The target is a bacterial plasmid stabilization protein: MYKLKYRRSARNYIARLPLKSKTAIVEKLHDLAENPDNPDLDTAVLKGRIGWRLRVGKYRIIFTRHDDVLTIEIVKVRPRGDIYKG

The starting binder is a nanobody, numbered sequentially along its chain: QVQLQESGGGLVQPGGSLRLSCAASGFTFSYYAMSWVRQAPGEGREWVSAISSDGGSTYYADSVKGRFTIARDNVKNTLYLLMDSLKSDDTAVYYCARSLFPDPNLGLIDIWGQGTQVTVSS

Modelled complex:
């Protein structure tokens, strides 16, 4: 079981989402914390950058994982295919 | 259906104790922070206490520190507020509330209960 930590901007973004989207993201983030290698999660390593992305519905979540201290940091949340913020 | 249902309120003498309970249903309780918020007659809502989703961190308003204890049971999906050394100033409707993070900002609460009345008679 990993501990979730949120960067302030990611926390604020999630908090403002419609209830249904927020609930879906929260549930998938807890699935990620339970097992970040869960094959049912839509994760991939970022190209050319440190970190991972998780897709949940129409959202993409950028996170880092720190296996030595069992911590996942949620860095950014944005709509999938967001050409304004990649 | 997402619901929060408070119970345990009532009339108590100053110096007395009460235990409030809040039953949660329709969502995964262990994923959310929970808060108690109170509203005295003629006043706005006042944040009282919060607890992290895993129960590992607890937070209290200065007005209740040392007298109130927040706790949760993630197996029974229940939030508690143990109130000791009650004062007339504690008279209020007490609301159970859900948020993603334990935070005194009431704007971050996304689900509210109906409230339970606590009356401390002088």
């Amino acid at each position: 079981m990993y501990k979730l930590k949120y960067r302030r901007s990611a926390r604020n973004y999630i908090a403002r989402l419609p209830l249904k989207s927020k609930t879906a993201i929260v549930e998938k983030l807890h699935d990620l914390a339970e097992n970040p290698d869960n094959p049912d999660l839509d994760t991939a390593v970022l190209k050319g950058r440190i970190g991972w992305r998780l897709r949940v519905g129409k959202y993409r979540i950028i996170f880092t994982r720190h296996d030595d201290v069992l911590t996942i940091e949620i860095v950014k949340v944005r709509p999938r295919g967001d050409i304004y913020k990649g | 259906q997402v619901q929060l249902q408070e119970s345990g309120g009532g009339l108590v003498q100053p110096g007395g104790s009460l235990r409030l309970s809040c039953a949660a249903s329709g969502f995964t309780f262990s994923y959310y922070a929970m808060s108690w918020v109170r509203q005295a007659p003629g006043e706005g809502r006042e944040w009282v206490s919060a607890i992290s989703s895993d129960g590992g961190s607890t937070y209290y308003a200065d007005s209740v520190k040392g007298r109130f204890t927040i706790a949760r049971d993630n197996v029974k999906n229940t939030l508690y507020l143990l109130m000791d050394s009650l004062k007339s100033d504690d008279t209020a409707v007490y609301y159970c509330a859900r948020s993603l993070f334990p935070d005194p900002n009431l704007g971050l609460i996304d689900i509210w209960g109906q409230g339970t009345q606590v009356t401390v008679s002088s």

All structures and outcomes here are inferred from computational predictions, and none is measured.

## Mutant 1

S53W+S99D presumably makes the binder inferior to the starting design at binding the target. Neither serine, in CDR2 or CDR3, holds a steady target contact, and the mutant cannot be placed reliably. Added bulk or charge may disturb the loops, but the contacts offer no explanation.

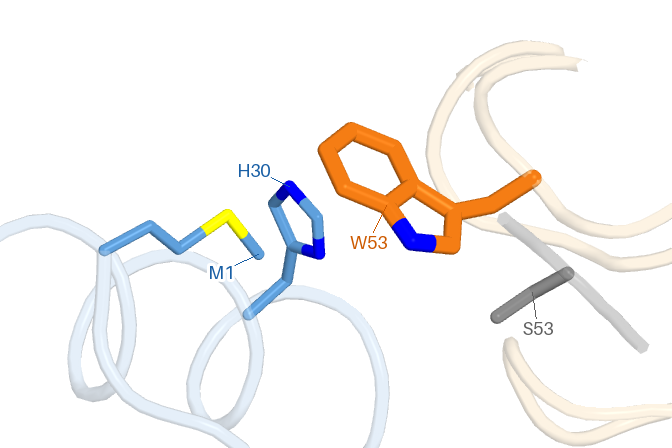
S53W near target M1 and H30, with the old side chain gray, the new one orange and target residues blue. Each close-up shows one of several predicted models, with close polar atoms joined by dashes; only those that persist from model to model count as bonds in the text.

## Mutant 2

With L106T+L108G, predicted affinity improves over the starting design. In CDR3, L106 has no steady contact, whereas T106 makes a backbone hydrogen bond to target R11. G108 gives up only a glancing touch on target R11 and A15, and binder Y31 gains a hydrogen bond to target D31. Shedding two bulky side chains may let the loop settle better. Both substitutions are carried forward.

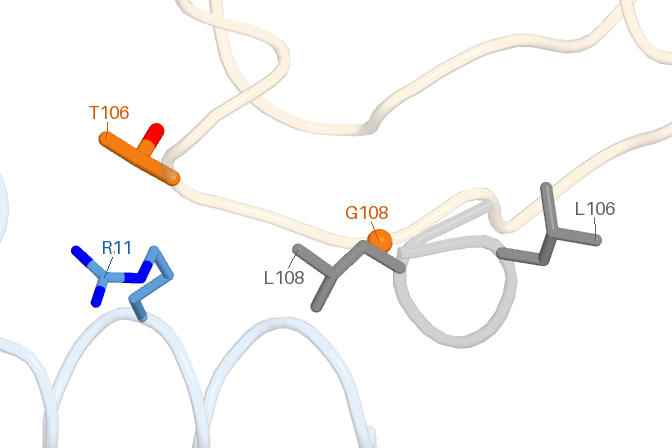
L106T+L108G near target R11, with the old binder overlaid on the new pose.

## Mutant 3

The verdict on F101L+P102A is much worse predicted binding than the best design so far. Binder F101 rests against target Y6 and R11, and P102 grazes target H30; the mutant has no dependable pose. Leucine may not replace the ring's broad surface, or losing proline may loosen CDR3.

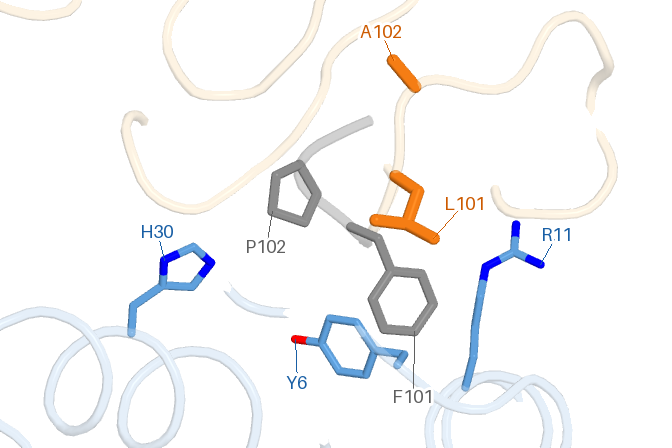
F101L+P102A beside target Y6, R11 and H30.

## Mutant 4

Introduce F27H+Y31Q+T106Q+D110Q and you get a steep decline in predicted binding, with no reliable placement. Beforehand, binder Y31 lies against target E27 and H30 and hydrogen-bonds to target D31 and E34, while binder D110 forms a salt bridge with target K22. Glutamine supplies neither ring nor charge. Still, changing F27, at the interface's edge, or T106 could also contribute.

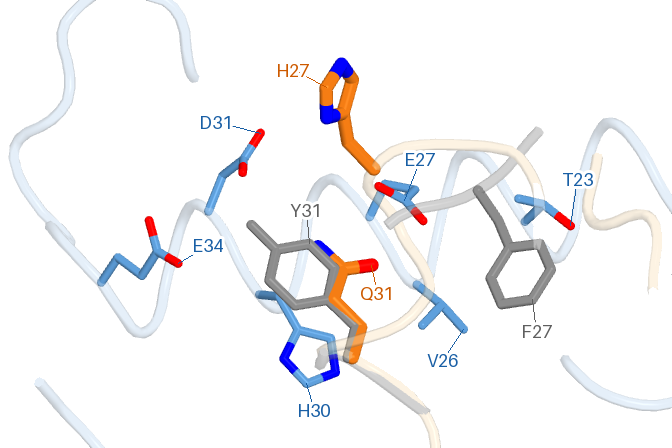
Y31Q+F27H overlaid on the earlier pose, near target T23, E27, H30, D31 and E34.

## Mutant 5

Following D54N+P104S, the complex is predicted to be far less stable, and its arrangement becomes uncertain. Neither original residue steadily touches the target, so direct contacts do not account for the drop.

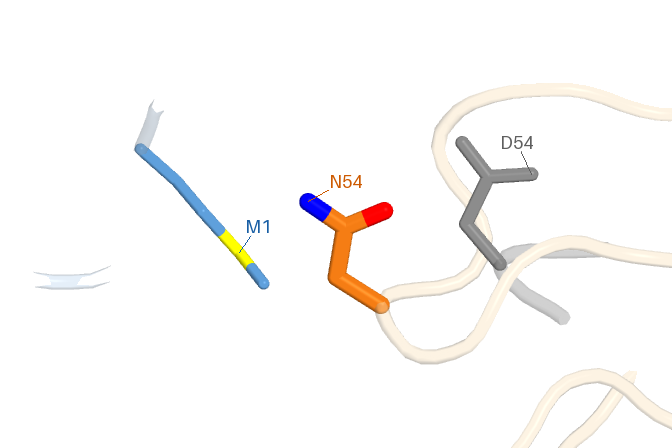
D54N near target M1.

## Mutant 6

With G56S+P104G+G107Y, the complex is expected to form less readily. None of these positions holds a target contact before or after. However, target I14 exchanges binder L100 for F101 as its packing partner, suggesting an indirect rearrangement of CDR3.

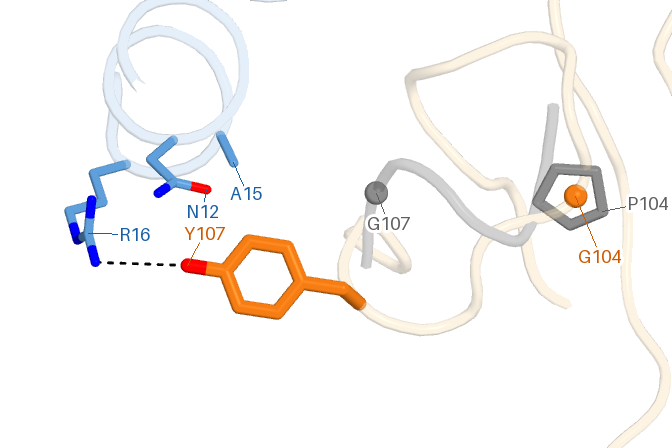
G107Y+P104G near target N12, A15 and R16, with the old binder overlaid on the new pose.

## Mutant 7

Y32W+P104S+N105D presumably leaves binding inferior to the best design so far. In CDR1, Y32 sits against target V26 and E27 and hydrogen-bonds to the latter. The larger W32 lacks that hydroxyl and meets target T23 and V26 in a shifted pose. Binder T28 and Y31 lose hydrogen bonds to target E27 and D31, although binder D103 gains a salt bridge to target R11. Positions 104 and 105 remain without steady contacts.

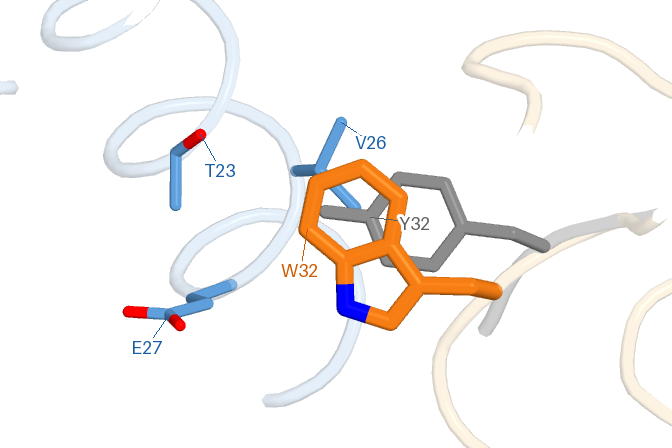
Y32W beside target T23, V26 and E27.

## Mutant 8

For P104S+N105G, predicted affinity is diminished. Neither CDR3 position engages the target, yet the same exchange recurs: binder D103 pairs with target R11 while T28 and Y31 lose their bonds to target E27 and D31. That exchange therefore does not require W32, and may reflect a more flexible CDR3.

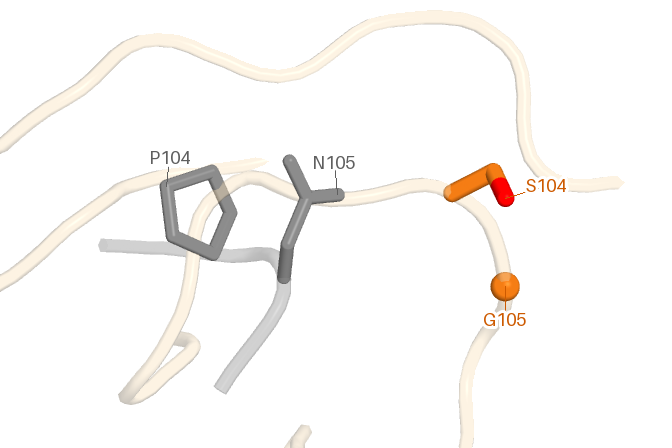
P104S+N105G, with the old binder overlaid on the new pose and no target residue close enough to draw.

## Mutant 9

The verdict on A33E+S99H+P104S+N105G is improved predicted binding. Of the new residues, only S104 even brushes the target, at R11. Binder F101 extends its packing to target I14, while Y31 loses its bond to target E34. Since P104S+N105G alone fares worse, A33E, S99H or both make the difference here, perhaps by adjusting loop shape. All four are carried forward.

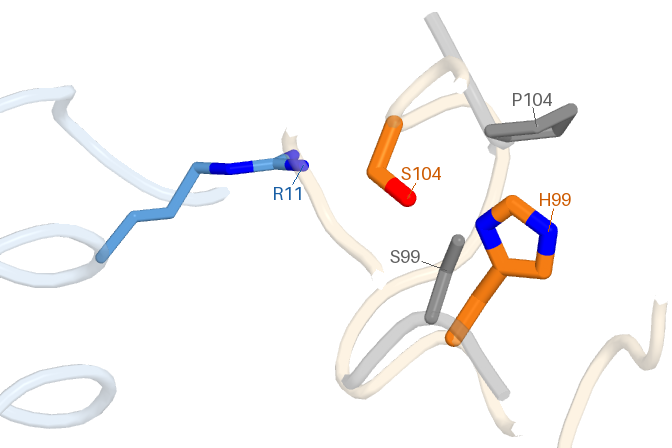
P104S+S99H near target R11.

## Mutant 10

Introduce T28V+F101E+P102L and modelled binding declines. E101 abandons the phenylalanine's contacts with target Y6, R11 and I14, and binder L102 takes them over, suggesting that this patch prefers a nonpolar partner. V28 keeps the backbone hydrogen bond to target E27, but offers packing in place of threonine's side-chain bond.

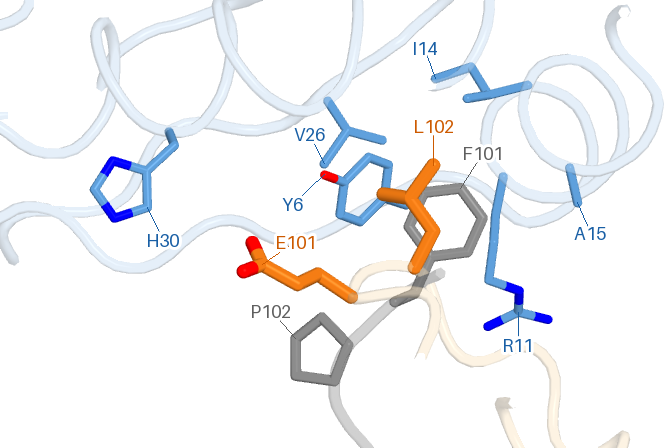
F101E+P102L beside target Y6, R11 and I14.

## Mutant 11

Following F27Y+Y32F+F101Q+S104E, the modelled complex is much less stable and has no trustworthy pose. F32 lacks the hydroxyl for bonding to target E27, and Q101 puts a polar amide where a ring covered target Y6, R11 and I14. These seem likelier causes than changes at the lightly touching binder positions 27 and 104, though none is isolated.

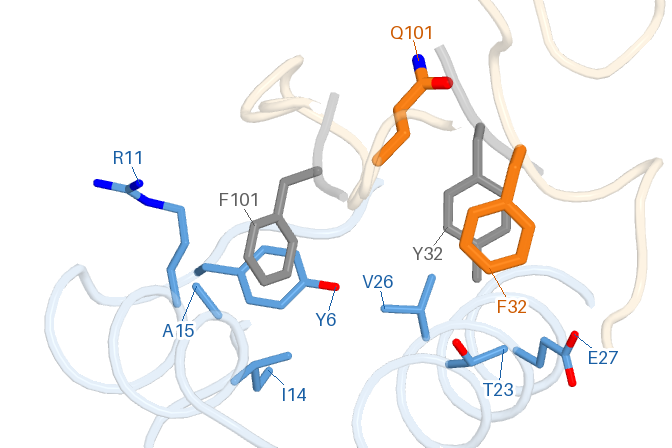
F101Q+Y32F near target Y6, R11, I14, V26 and E27.

## Mutant 12

With Y32H+R98H+L100K+F101Y, the complex is expected to form far less readily, and no clear pose emerges. Binder L100 normally nestles against target A15, K22 and V26, where lysine would bring charge to a largely nonpolar contact beside another lysine. Binder R98's hydrogen bond to target T23 is also at risk, as are the contacts of both aromatic rings.

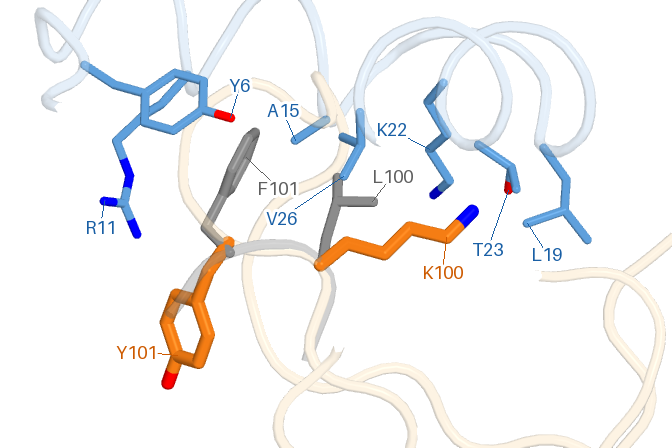
F101Y+L100K overlaid on the earlier pose, near target Y6, R11, A15, K22 and V26.

## Mutant 13

E33A+D54N+G105D presumably makes binding superior to the best design so far. None of these positions steadily contacts the target before or after, so the reason is unclear. E33 is evidently dispensable, and D54N, part of a large loss in mutant 5, is acceptable in this setting. All three substitutions are kept.

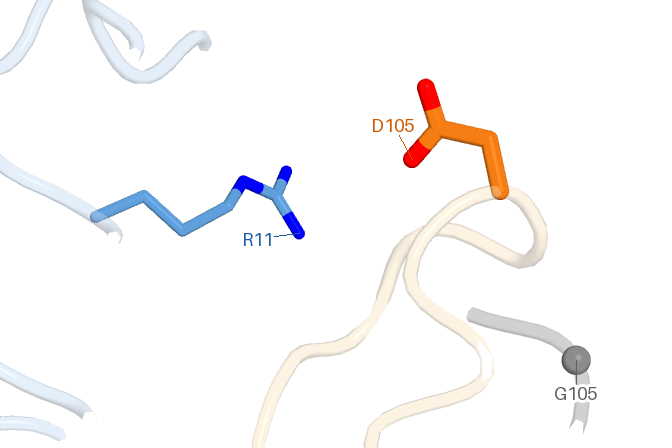
G105D near target R11, with the old binder overlaid on the new pose.

## Mutant 14

For Y31R+A33E+S57E+S104G, predicted affinity is greatly diminished. Replacing the tyrosine, R31 still leans on target H30 and forms salt bridges with target E27, D31 and E34, while the other three positions make no steady contact. These attractive-looking contacts do not explain the loss: extra salt bridges need not mean a better design.

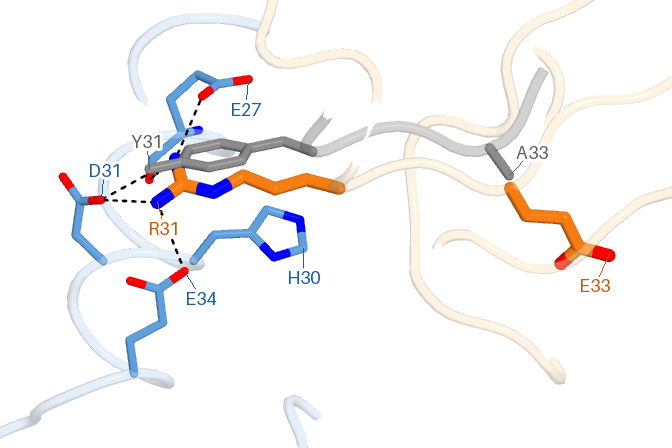
Y31R+A33E near target E27, H30, D31 and E34.

## Mutant 15

The verdict on Y32W+S53D+N54D+H99S is sharply worsened predicted binding. W32 reaches target K22, T23 and V26 but again forfeits the bond to target E27. Binder Y31 loses its bond to target D31, and L100 leaves target A15. Tryptophan may fit poorly, although D53, now grazing target H30, and the two reversions could also matter.

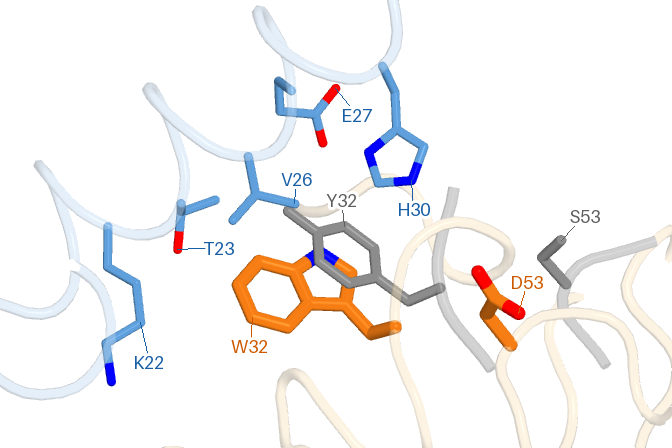
Y32W+S53D beside target K22, T23, V26, E27 and H30.

## Mutant 16

Introduce F27Q+D110Q and computed binding falls steeply, leaving no credible pose. Neutral Q110 cannot keep the salt bridge to target K22, a plausible cause. Binder F27 only skims target T23 and E27, but its ring may support CDR1 from within.

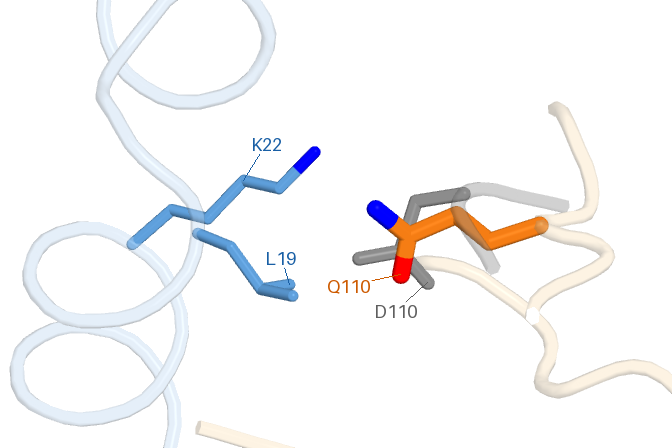
D110Q overlaid on the earlier pose, near target L19 and K22.

## Mutant 17

Following L100M+T106E+D110Y+I111H, the complex is predicted to be far less stable, with its geometry unresolved. Three neighboring contacts are put at risk together: binder L100 with target A15, K22 and V26, D110 with target K22, and I111 with target L19. Losing the charge pair and altering its nonpolar surroundings probably matters more than T106's faint touch on target R11.

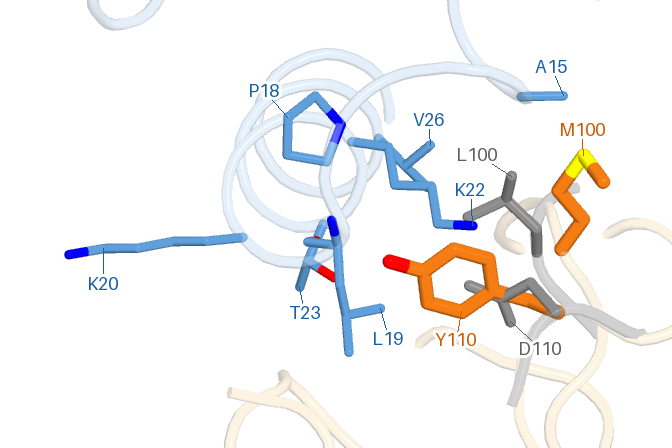
L100M+D110Y overlaid on the earlier pose, near target A15, L19, K22 and V26.

## Mutant 18

With Y32N+F101G, the complex is expected to form much less readily, and the binder cannot be positioned with confidence. Binder Y32 covers target V26 and E27, while F101 spans target Y6, R11, I14 and V26. Asparagine and glycine are probably too small to fill those spaces.

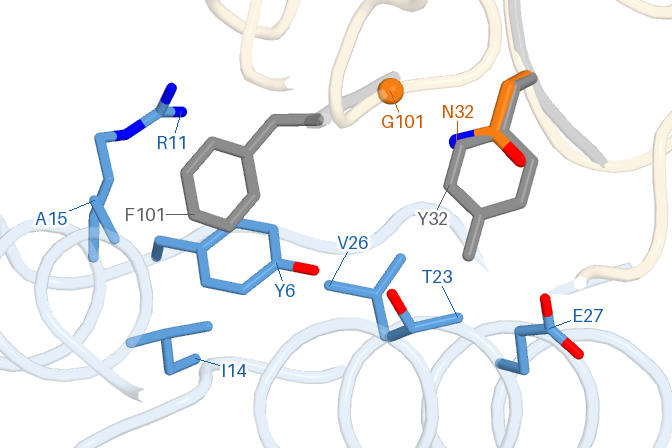
F101G+Y32N overlaid on the earlier pose, near target Y6, R11, I14, V26 and E27.

## The resulting design

The overall best is mutant 13, which differs from the start by D54N+S99H+P104S+N105D+L106T+L108G. It is predicted to bind far better than the starting design, with moderate confidence in the modelled interface.

Its sequence is: QVQLQESGGGLVQPGGSLRLSCAASGFTFSYYAMSWVRQAPGEGREWVSAISSNGGSTYYADSVKGRFTIARDNVKNTLYLLMDSLKSDDTAVYYCARHLFPDSDTGGIDIWGQGTQVTVSS

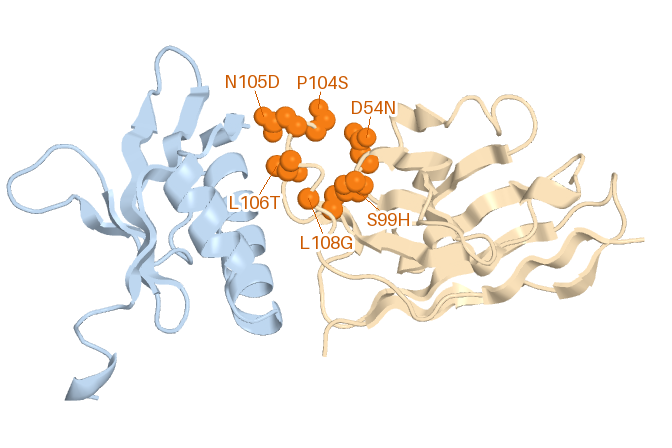
The final complex, with the target pale blue, the binder pale orange and side chains that differ from the start as orange spheres.

## What this target wants

In CDR3, the predictions favor nonpolar side chains on the target's helical face: phenylalanine at 101 against target Y6, R11, I14 and V26, leucine at 100 against target A15, K22 and V26, and isoleucine at 111 against target L19. Around them, acidic binder D103 and D110 pair with target R11 and K22 respectively, and binder R98 hydrogen-bonds to target T23. Framework V2 adds packing against target L19 and T23.

In CDR1, they favor hydroxyl-bearing side chains facing acidic residues. Binder T28 and Y32 bond to target E27, and Y31 to target D31, with both rings also providing packing.

The predictions argue against making binder positions 100 or 101 polar, shrinking F101, neutralizing D110 or replacing either CDR1 tyrosine, although each of these changes appears only alongside others. They favor keeping those anchors and varying the surrounding loop positions, where the gains arise and where a substitution's outcome depends on what accompanies it.